The target was dihydrofolate reductase from Alphaproteobacteria.

Target sequence: MPLFRAYMAVSADGYIARTDGSVDWLHDYDPVDFGYNDFYAGLGHIVMGRASYEQARGFGPDWHYAGKPCTVVTSQALSDLPAGVRTHPADFAALAQDLRQTTQGDVWLFGGAQLWAGFLSAGAVDRFELYVIPTLLGQGMPLLPKSQDVRLALHESETLTRGVMKLVYNVV

Starting nanobody (VHH), numbered sequentially along the chain: EVQLVESGGGLVQAGGSLRLSCAASGSIPNINGMGWYRQAPGKQRVVVASIIYPTIKIYSNSVKGRFTISRDNAKNTVYLQMNSLKPEDTAVYYCWLSLKGEPPYWGQGTQVTVSS

Modelled complex:
């Protein structure tokens, strides 16, 4: 059974970005090892919201995720999709059912916050891997929009360099 | 318009080290990614190392453990520290930078030659 996993950095007060979307506050933490290579190697599928997909198209000259199938959640037709990329409407229960049946390896719920909220509402998030950055932003884009309480069970915790805390929670 | 200036290439003996630098001109808001590609004679340009939004470092398998990418945001500069160089690393190394909503910008390239 694939695990549906979120993987993200968050400020100590619960934000993933400034209100304008900037993440300049993360740049001091470039030397920290967030375990990306091992995380990525275990993936069989990536799921993105449309805004996250459009940003990811611009990460470099080539599509960075060419070795992994990718689904973009959107109601709009998109042109020039990279190989291995498809779209799906925002029916999170149907998408989760499909991916649990067809995926070998884990599913990365890439982001953003509306994607995570949609999968949570469908009962289709298994694990949150949070990297808590020792910075208080005071305001910003929250980890999740307004939603029901979700209970978590601690699976793993680790102190990283520069005061960063890795917290891995299973959704119960 | 963004201009990229690479430096630090040259001839080095196998097992040696070089540090490449790439300075970007002007104020560079909304950087989505930056990094290095290389092109060996007669081959396609391929990825070496990238820093992508927000702070993820990605290395090709051929350079993992030997090369380190880093950046200095105050100087708008990206670096590639290349250790334990091999003749197979001989190539023109190109710096690139991506801004949200724009095609990537490329530097002119700097030659790295590793002698046996």
């Amino acid at each position: 059974m694939p695990l549906f996993r979120a993987y993200m950095a968050v400020s100590a007060d619960g934000y993933i970005a400034r209100t304008d979307g900037s993440v300049d506050w993360l740049h001091d933490y470039d030397p920290v090892d967030f375990g990306y290579n091992d995380f990525y190697a275990g993936l069989g599928h990536i799921v993105m919201g449309r805004a996250s997909y459009e940003q990811a198209r611009g990460f470099g000259p080539d599509w960075h995720y060419a070795g992994k199938p990718c689904t973009v959640v959107t109601s709009q037709a998109l042109s020039d999709l990279p190989a291995g990329v498809r779209t799906h409407p925002a029916d999170f229960a149907a998408l989760a059912q499909d991916l649990r049946q067809t995926t070998q390896g884990d599913v990365w719920l890439f982001g953003g916050a509306q994607l995570w909220a949609g999968f949570l509402s469908a009962g289709a998030v298994d694990r949150f891997e949070l990297y808590v950055i020792p910075t208080l932003l005071g305001q910003g884009m929250p980890l999740l929009p307004k939603s029901q309480d979700v209970r978590l069970a601690l699976h793993e915790s680790e102190t990283l360099t520069r005061g960063v805390m890795k917290l891995v929670y299973n959704v119960v | 318009e963004v201009q990229l200036v690479e430096s630090g290439g040259g001839l080095v003996q196998a097992g040696g080290s070089l540090r490449l630098s790439c300075a970007a001109s002007g104020s560079i808001p909304n950087i989505n990614g930056m990094g290095w590609y290389r092109q060996a004679p007669g081959k396609q340009r391929v990825v070496v190392a990238s820093i992508i939004y927000p702070t993820i470092k990605i290395y090709s398998n051929s350079v993992k453990g030997r090369f380190t990418i880093s950046r200095d945001n105050a100087k708008n500069t990206v670096y590639l520290q290349m250790n334990s160089l091999k003749p197979e690393d001989t190539a023109v190394y190109y710096c690139w930078l991506s801004l949200k909503g724009e095609p990537p910008y490329w530097g002119q390239g700097t030659q790295v030659t590793v002698s046996s």

All structures and binding effects described here were computed, not measured.

The first step, Thr55Ile/Pro104Asn, was predicted to be neutral. In the binder's CDR2, Thr55 had hydrogen-bonded to target Asp30, whereas isoleucine lay against target Leu26, His27, Tyr29 and Phe34, perhaps an even trade of polar for nonpolar contact. In CDR3, Asn104 touched target Pro61 as proline had. The starting design remained the incumbent, the best design so far.

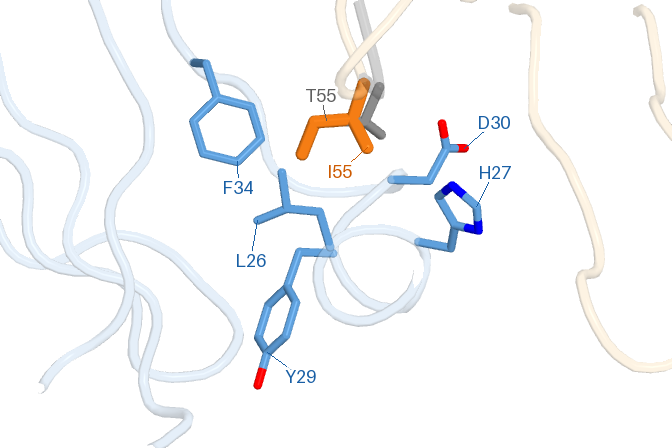
Thr55Ile, with the old side chain in gray, the new in orange, and target residues including Leu26, Asp30 and Phe34 in blue. These views use one predicted model apiece and draw its polar contacts as dashes; a bond that most other predictions lack is treated as absent in the text.

Gly33Ser/Tyr53Leu was predicted to impair binding. Ser33 in CDR1 gained a hydrogen bond to the backbone of target Phe59. In CDR2, however, leucine lost the tyrosine's hydrogen bond to the target's Gly21 backbone and its contact with Val23. Either mutation could have been responsible, and neither was kept.

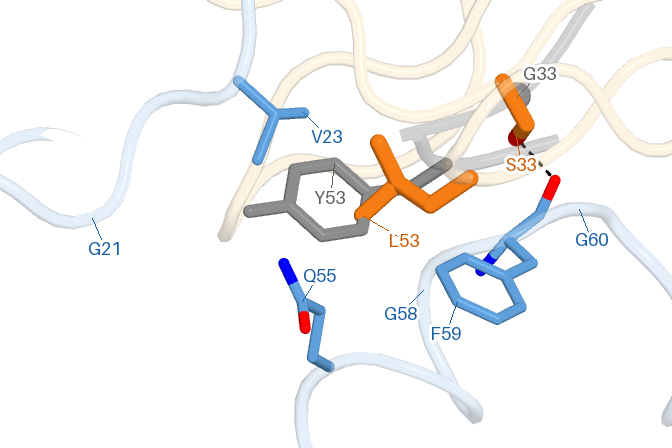
Tyr53Leu and Gly33Ser near target Gly21, Val23, Gln55 and Phe59.

Asn32Met/Tyr53Leu was predicted to be harmless. Asn32 in CDR1 had hydrogen-bonded to target Gln55 and Gly58, while methionine simply rested on target Gln55 and Phe59. Since Leu53 appeared in both steps, either Ser33 had been the earlier liability or Met32 compensated for the leucine here. The incumbent was unchanged.

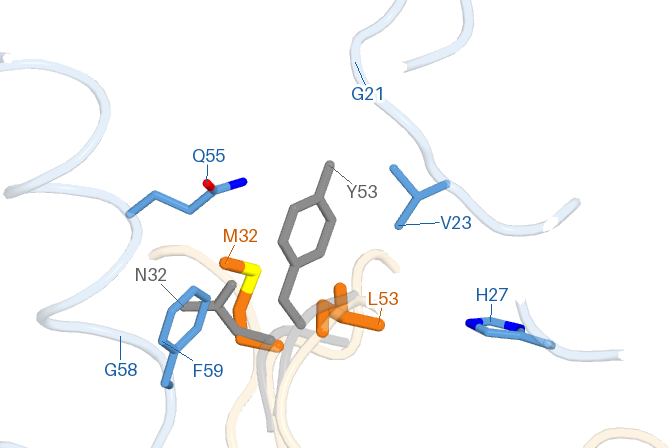
Asn32Met and Tyr53Leu with target Val23, Gln55, Gly58 and Phe59.

With Thr55Tyr/Ile56Lys/Pro104Ile, the nanobody was predicted to bind more weakly. Tyr55 exchanged the hydrogen bond to target Asp30 for contact with target Ala9, Leu26 and Phe34, and Ile104 touched target Gly60 and Pro61. Lys56 lay against the target's Tyr36 and Trp108, where partly burying a charge may have been costly. All three were discarded.

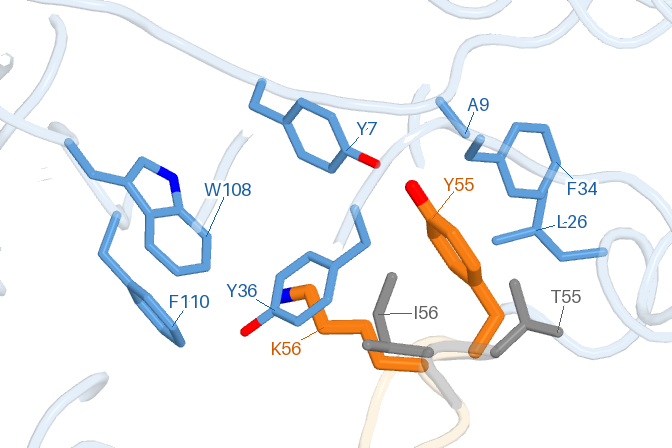
Thr55Tyr and Ile56Lys among target Ala9, Leu26, Phe34, Tyr36 and Trp108.

The next step, Asn32Leu/Pro54Phe/Ser98Lys, was predicted to be deleterious and was set aside. Leu32 gave up the asparagine's hydrogen bonds, Phe54 in CDR2 extended to target His27, and Lys98 in CDR3 met target Gly58 and Phe59. Meanwhile, binder Tyr53 left target Val23, and framework Arg71 lost its salt bridge to target Asp30, suggesting that the added bulk disturbed existing contacts.

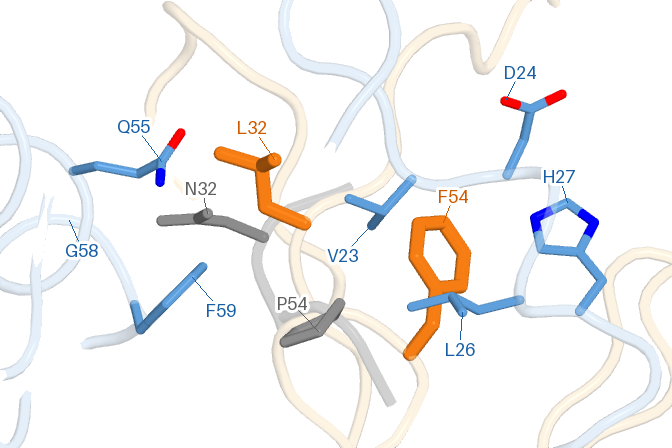
Asn32Leu and Pro54Phe beside target Val23, Leu26, His27, Gln55 and Phe59.

Asn32Met/Ile52Leu/Pro54Ala was predicted to improve binding, and this design became the incumbent. Met32 lay on target Gln55 and Phe59, Leu52 in CDR2 kept the contacts with target Phe59 and His64, and Ala54 retained target Leu26 but not Val23. The nanobody also shifted, bringing its Val47 backbone and Ser50 into hydrogen bonds with target Asp62 and His64, respectively, although binder Arg71 lost its salt bridge. The benefit may have come from this repositioning more than from any one side chain.

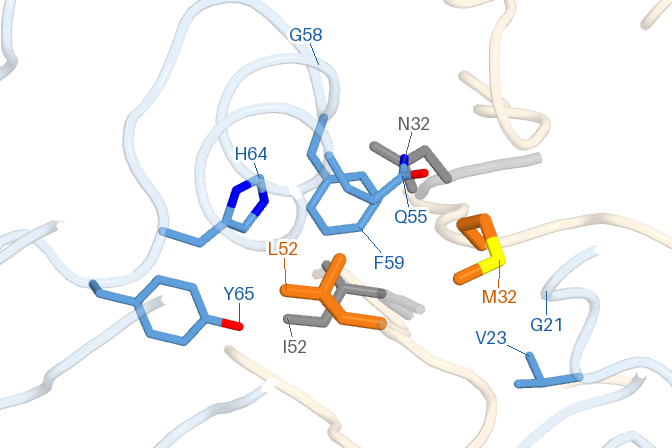
Asn32Met and Ile52Leu with target Gln55, Gly58, Phe59 and His64.

On this new incumbent, Met32Leu/Ala54Trp was predicted to be harmful. Leu32 added contact with target Gly58, but the large Trp54 only grazed target Leu26 and Val23. The nanobody moved again, and its Val47 came away from target Asp62. Tryptophan may not have fitted where alanine had, and the pair was dropped.

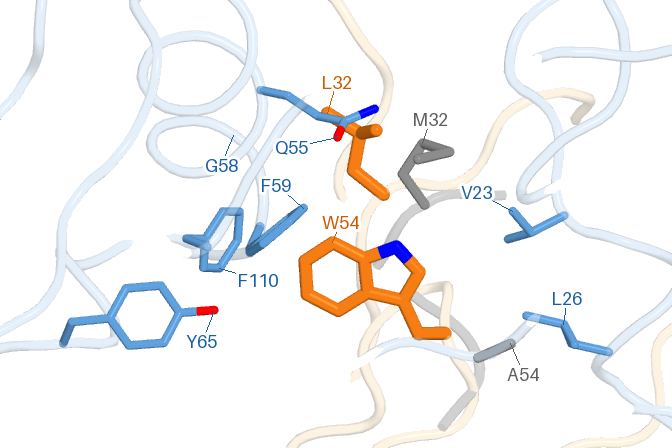
Ala54Trp and Met32Leu near target Val23, Leu26, Gln55 and Phe59.

A variant carrying Ser50Asn/Lys100Arg was predicted to bind more weakly. In CDR2, Asn50 lost the serine's hydrogen bond to target His64, and binder Val47 again parted from target Asp62. Arg100 in CDR3 gained a hydrogen bond to the backbone of target Asp20, apparently too little to compensate. The incumbent stood.

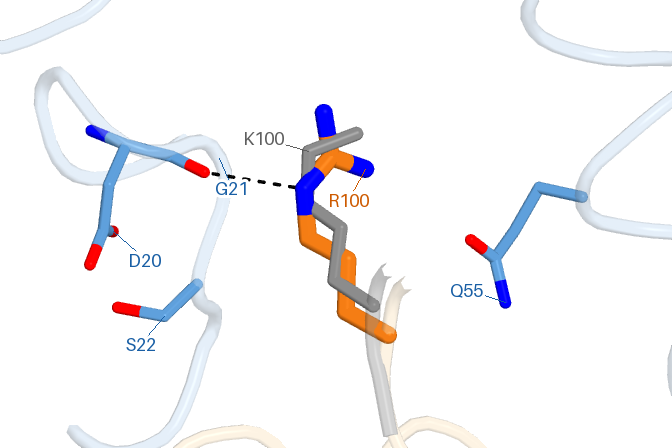
Lys100Arg beside target Asp20, Gly21 and Ser22.

Ile31Val/Ile58Thr/Ser98Asn was predicted to be strongly deleterious and was rejected. Val31 lost the faint contact that isoleucine had made from CDR1, while Thr58 in CDR2 offered target Tyr36 and His64 a smaller, more polar surface. Asn98 gained a hydrogen bond to the target's Gly58 backbone, and the nanobody changed position. Trimming the isoleucines may have weakened hydrophobic packing, but no mutation was tested alone.

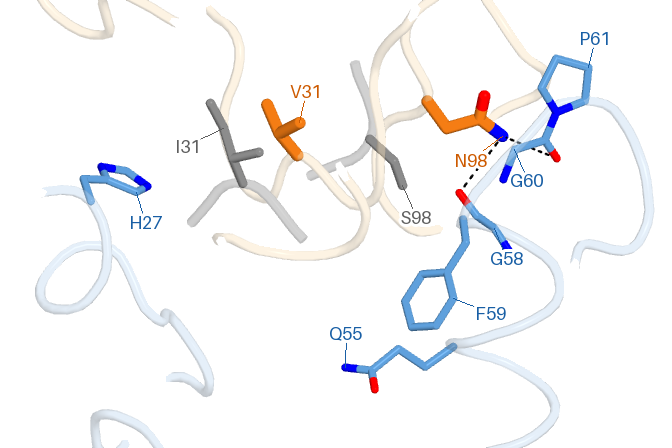
Ser98Asn and Ile31Val with target His27, Gly58, Phe59 and Gly60.

The combination Met32Phe/Thr55Phe/Ile58Asn was predicted to be neutral. Phe55 reached the target strand bearing Tyr7, Met8 and Ala9. Phe32 traded target Phe59 for Gly21, and Asn58 hydrogen-bonded to target Tyr36 but left His64. Gains and losses may have cancelled, and the incumbent was retained.

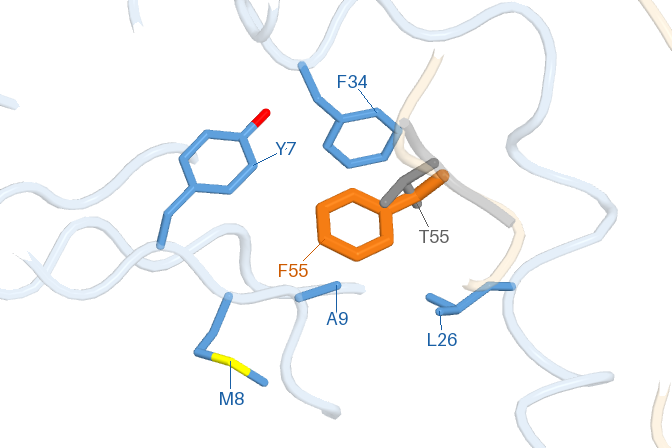
Thr55Phe among target Tyr7, Met8, Ala9, Leu26 and Phe34.

Ile51Phe/Ile56Phe, both in CDR2, was predicted to impair binding severely. Phe51 pressed against target Asp30, whose salt bridge passed from binder Lys57 to binder Arg71. Phe56 gained the target's Tyr7 and Phe34 but lost Trp108. The rigid rings may have crowded the loop despite their added contacts, and neither was carried forward.

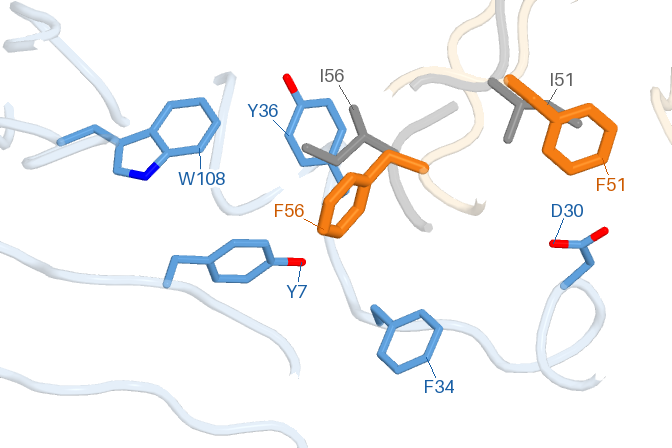
Ile56Phe and Ile51Phe with target Tyr7, Asp30, Phe34, Tyr36 and Trp108.

Gly33Ala/Pro104Asn was predicted to be beneficial, and both mutations joined the incumbent. Glycine had hardly reached target Phe59, whereas the alanine methyl group rested against it. Asn104 hydrogen-bonded to the backbone of target Gly58, which a proline side chain cannot do. Pro104Asn had made no such bond in the neutral first step, so its value may have depended on the surrounding mutations.

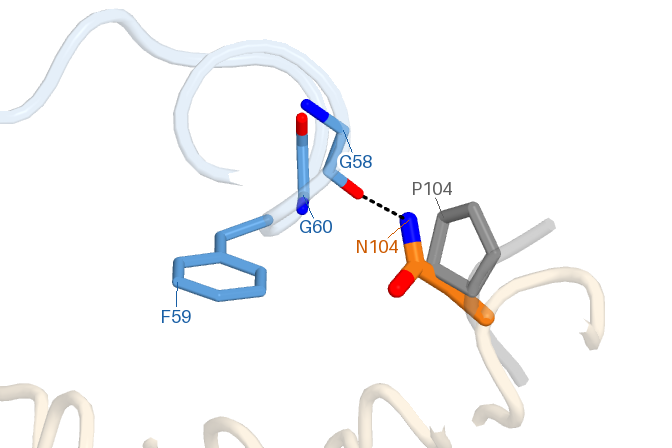
Pro104Asn beside target Gly58, Phe59 and Gly60.

The following step, Leu52Ile/Thr55Val, was predicted to be harmful and was not adopted. Ile52 touched target Phe59 and Tyr65 in addition to His64, and Val55 touched target Leu26 as well as Phe34. Both residues gained neighbors, so the contacts did not explain the result.

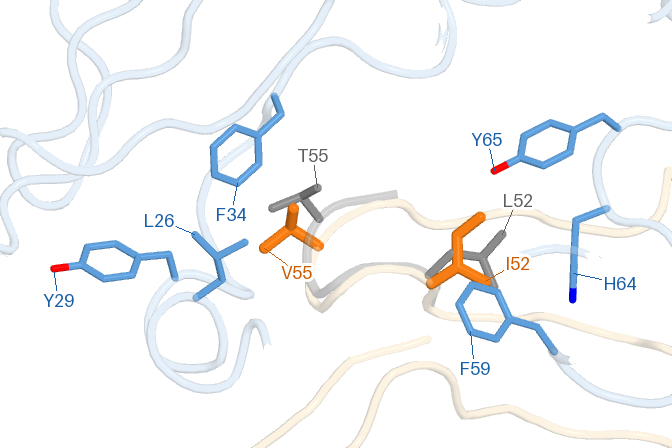
Leu52Ile and Thr55Val near target Leu26, Phe34, Phe59, His64 and Tyr65.

With Asn30Leu/Ile56Val, the design was predicted to bind far more weakly. Leu30 in CDR1 stayed against target Ser22 but could not keep the asparagine's hydrogen bond to it. The shorter Val56 held target Tyr36 but no longer reached Trp108, a loss shared with the earlier Phe56 variant and a plausible part of the cost. The incumbent stayed in place.

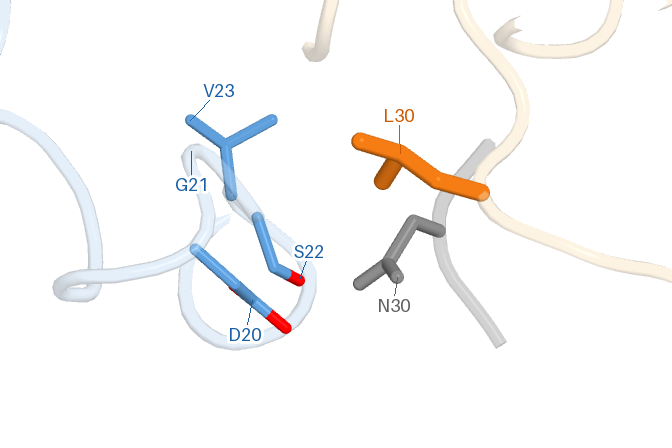
Asn30Leu beside target Gly21, Ser22 and Val23.

Thr55Ile/Leu99Pro was predicted to be helpful and gave a new incumbent. Thr55 had touched only target Phe34, while isoleucine also reached target Tyr7 and Ala9, a largely nonpolar surface suited to it. Unlike in the first step, it had no hydrogen bond to target Asp30 to give up. Position 99 in CDR3 made no lasting target contact before or after, although proline may have contributed by stiffening the loop.

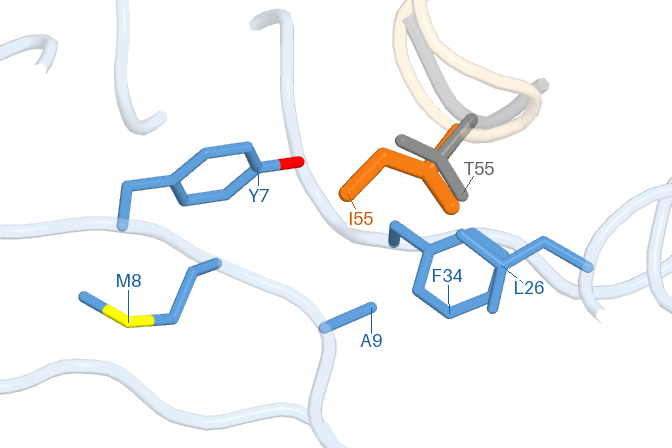
Thr55Ile among target Tyr7, Ala9, Leu26 and Phe34.

Met32Asn/Leu52Phe was predicted to be highly deleterious. Asn32 kept target Phe59 but lost Val23, without recovering the hydrogen bonds it had made in the starting design. Phe52 touched target Phe59 as well as His64, yet may have been too bulky, since binder Arg45 and Val47 lost their packing against target Pro61 and Asp62. Both mutations were discarded.

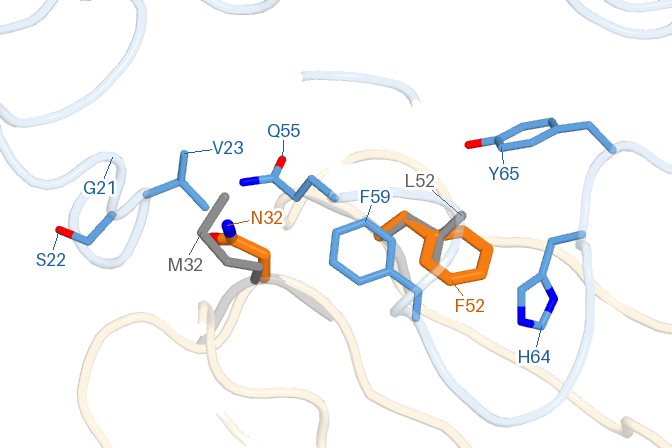
Met32Asn and Leu52Phe with target Val23, Phe59 and His64.

Asn30Tyr/Tyr53Ser was predicted to impair binding, leaving the incumbent unchanged. Tyr30 spread beyond target Ser22 and hydrogen-bonded to the backbone of target Val23 and Asp24. Ser53, however, lost the tyrosine's hydrogen bond to target Gln55 and its packing with target Gln55, Phe59 and Phe110. Removing that ring probably outweighed the gains at position 30.

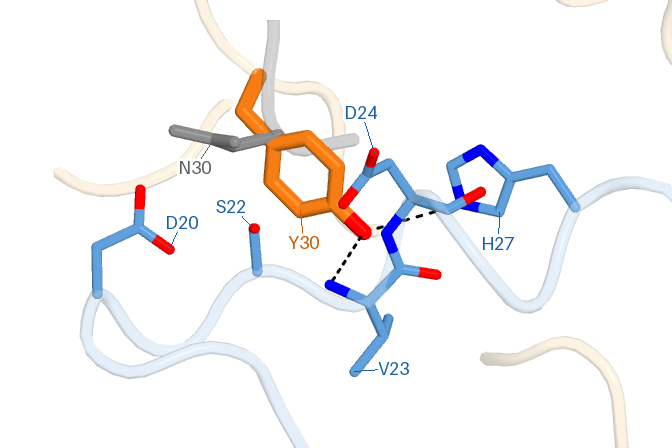
Asn30Tyr beside target Ser22, Val23, Asp24 and His27.

The best design overall therefore carried Asn32Met/Gly33Ala/Ile52Leu/Pro54Ala/Thr55Ile/Leu99Pro/Pro104Asn. It was predicted to bind far more tightly than the starting nanobody, and its interface was modelled with confidence.

Final sequence: EVQLVESGGGLVQAGGSLRLSCAASGSIPNIMAMGWYRQAPGKQRVVVASILYAIIKIYSNSVKGRFTISRDNAKNTVYLQMNSLKPEDTAVYYCWLSPKGEPNYWGQGTQVTVSS

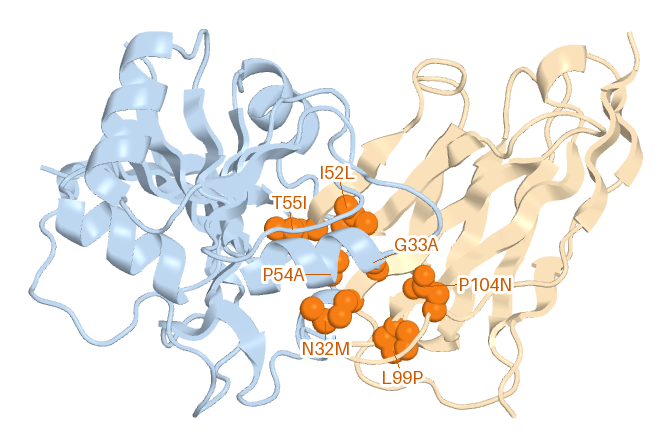
The final complex, with the target in pale blue, the binder in pale orange and side chains that differ from the start as orange spheres.

Against this target, the predictions favored a largely hydrophobic CDR2 with closely fitted side chains. Binder Ile55, Ile56 and Ile58 covered the aromatic-rich surface formed by target Tyr7, Ala9, Phe34, Tyr36 and Trp108. Binder Leu52 met target His64, a small Ala54 sat against target Leu26 and His27, and Tyr53 spanned target Gln55, Phe59 and Phe110. In CDR1, flexible Met32 and small Ala33 supplied nonpolar contact with target Phe59.

Around this core, the favored design placed polar groups where they had partners: binder Lys57 and Arg45 with the target's acidic Asp30 and Asp62, and binder Asn104 and Ser98 with the target backbone at Gly58 and Gly60. The binder's aromatic Tyr37, Trp96 and Trp106 gathered around target Pro61.

The predictions disfavored designs with large rings at binder positions 51, 52 or 54, with lysine, phenylalanine or valine replacing Ile56, with serine replacing Tyr53, or with Ile31 and Ile58 shortened together. Because mutations always came in groups, these preferences remained inferences. Overall, the predictions favored modest changes in side-chain size and shape, and extra contacts alone were a poor guide.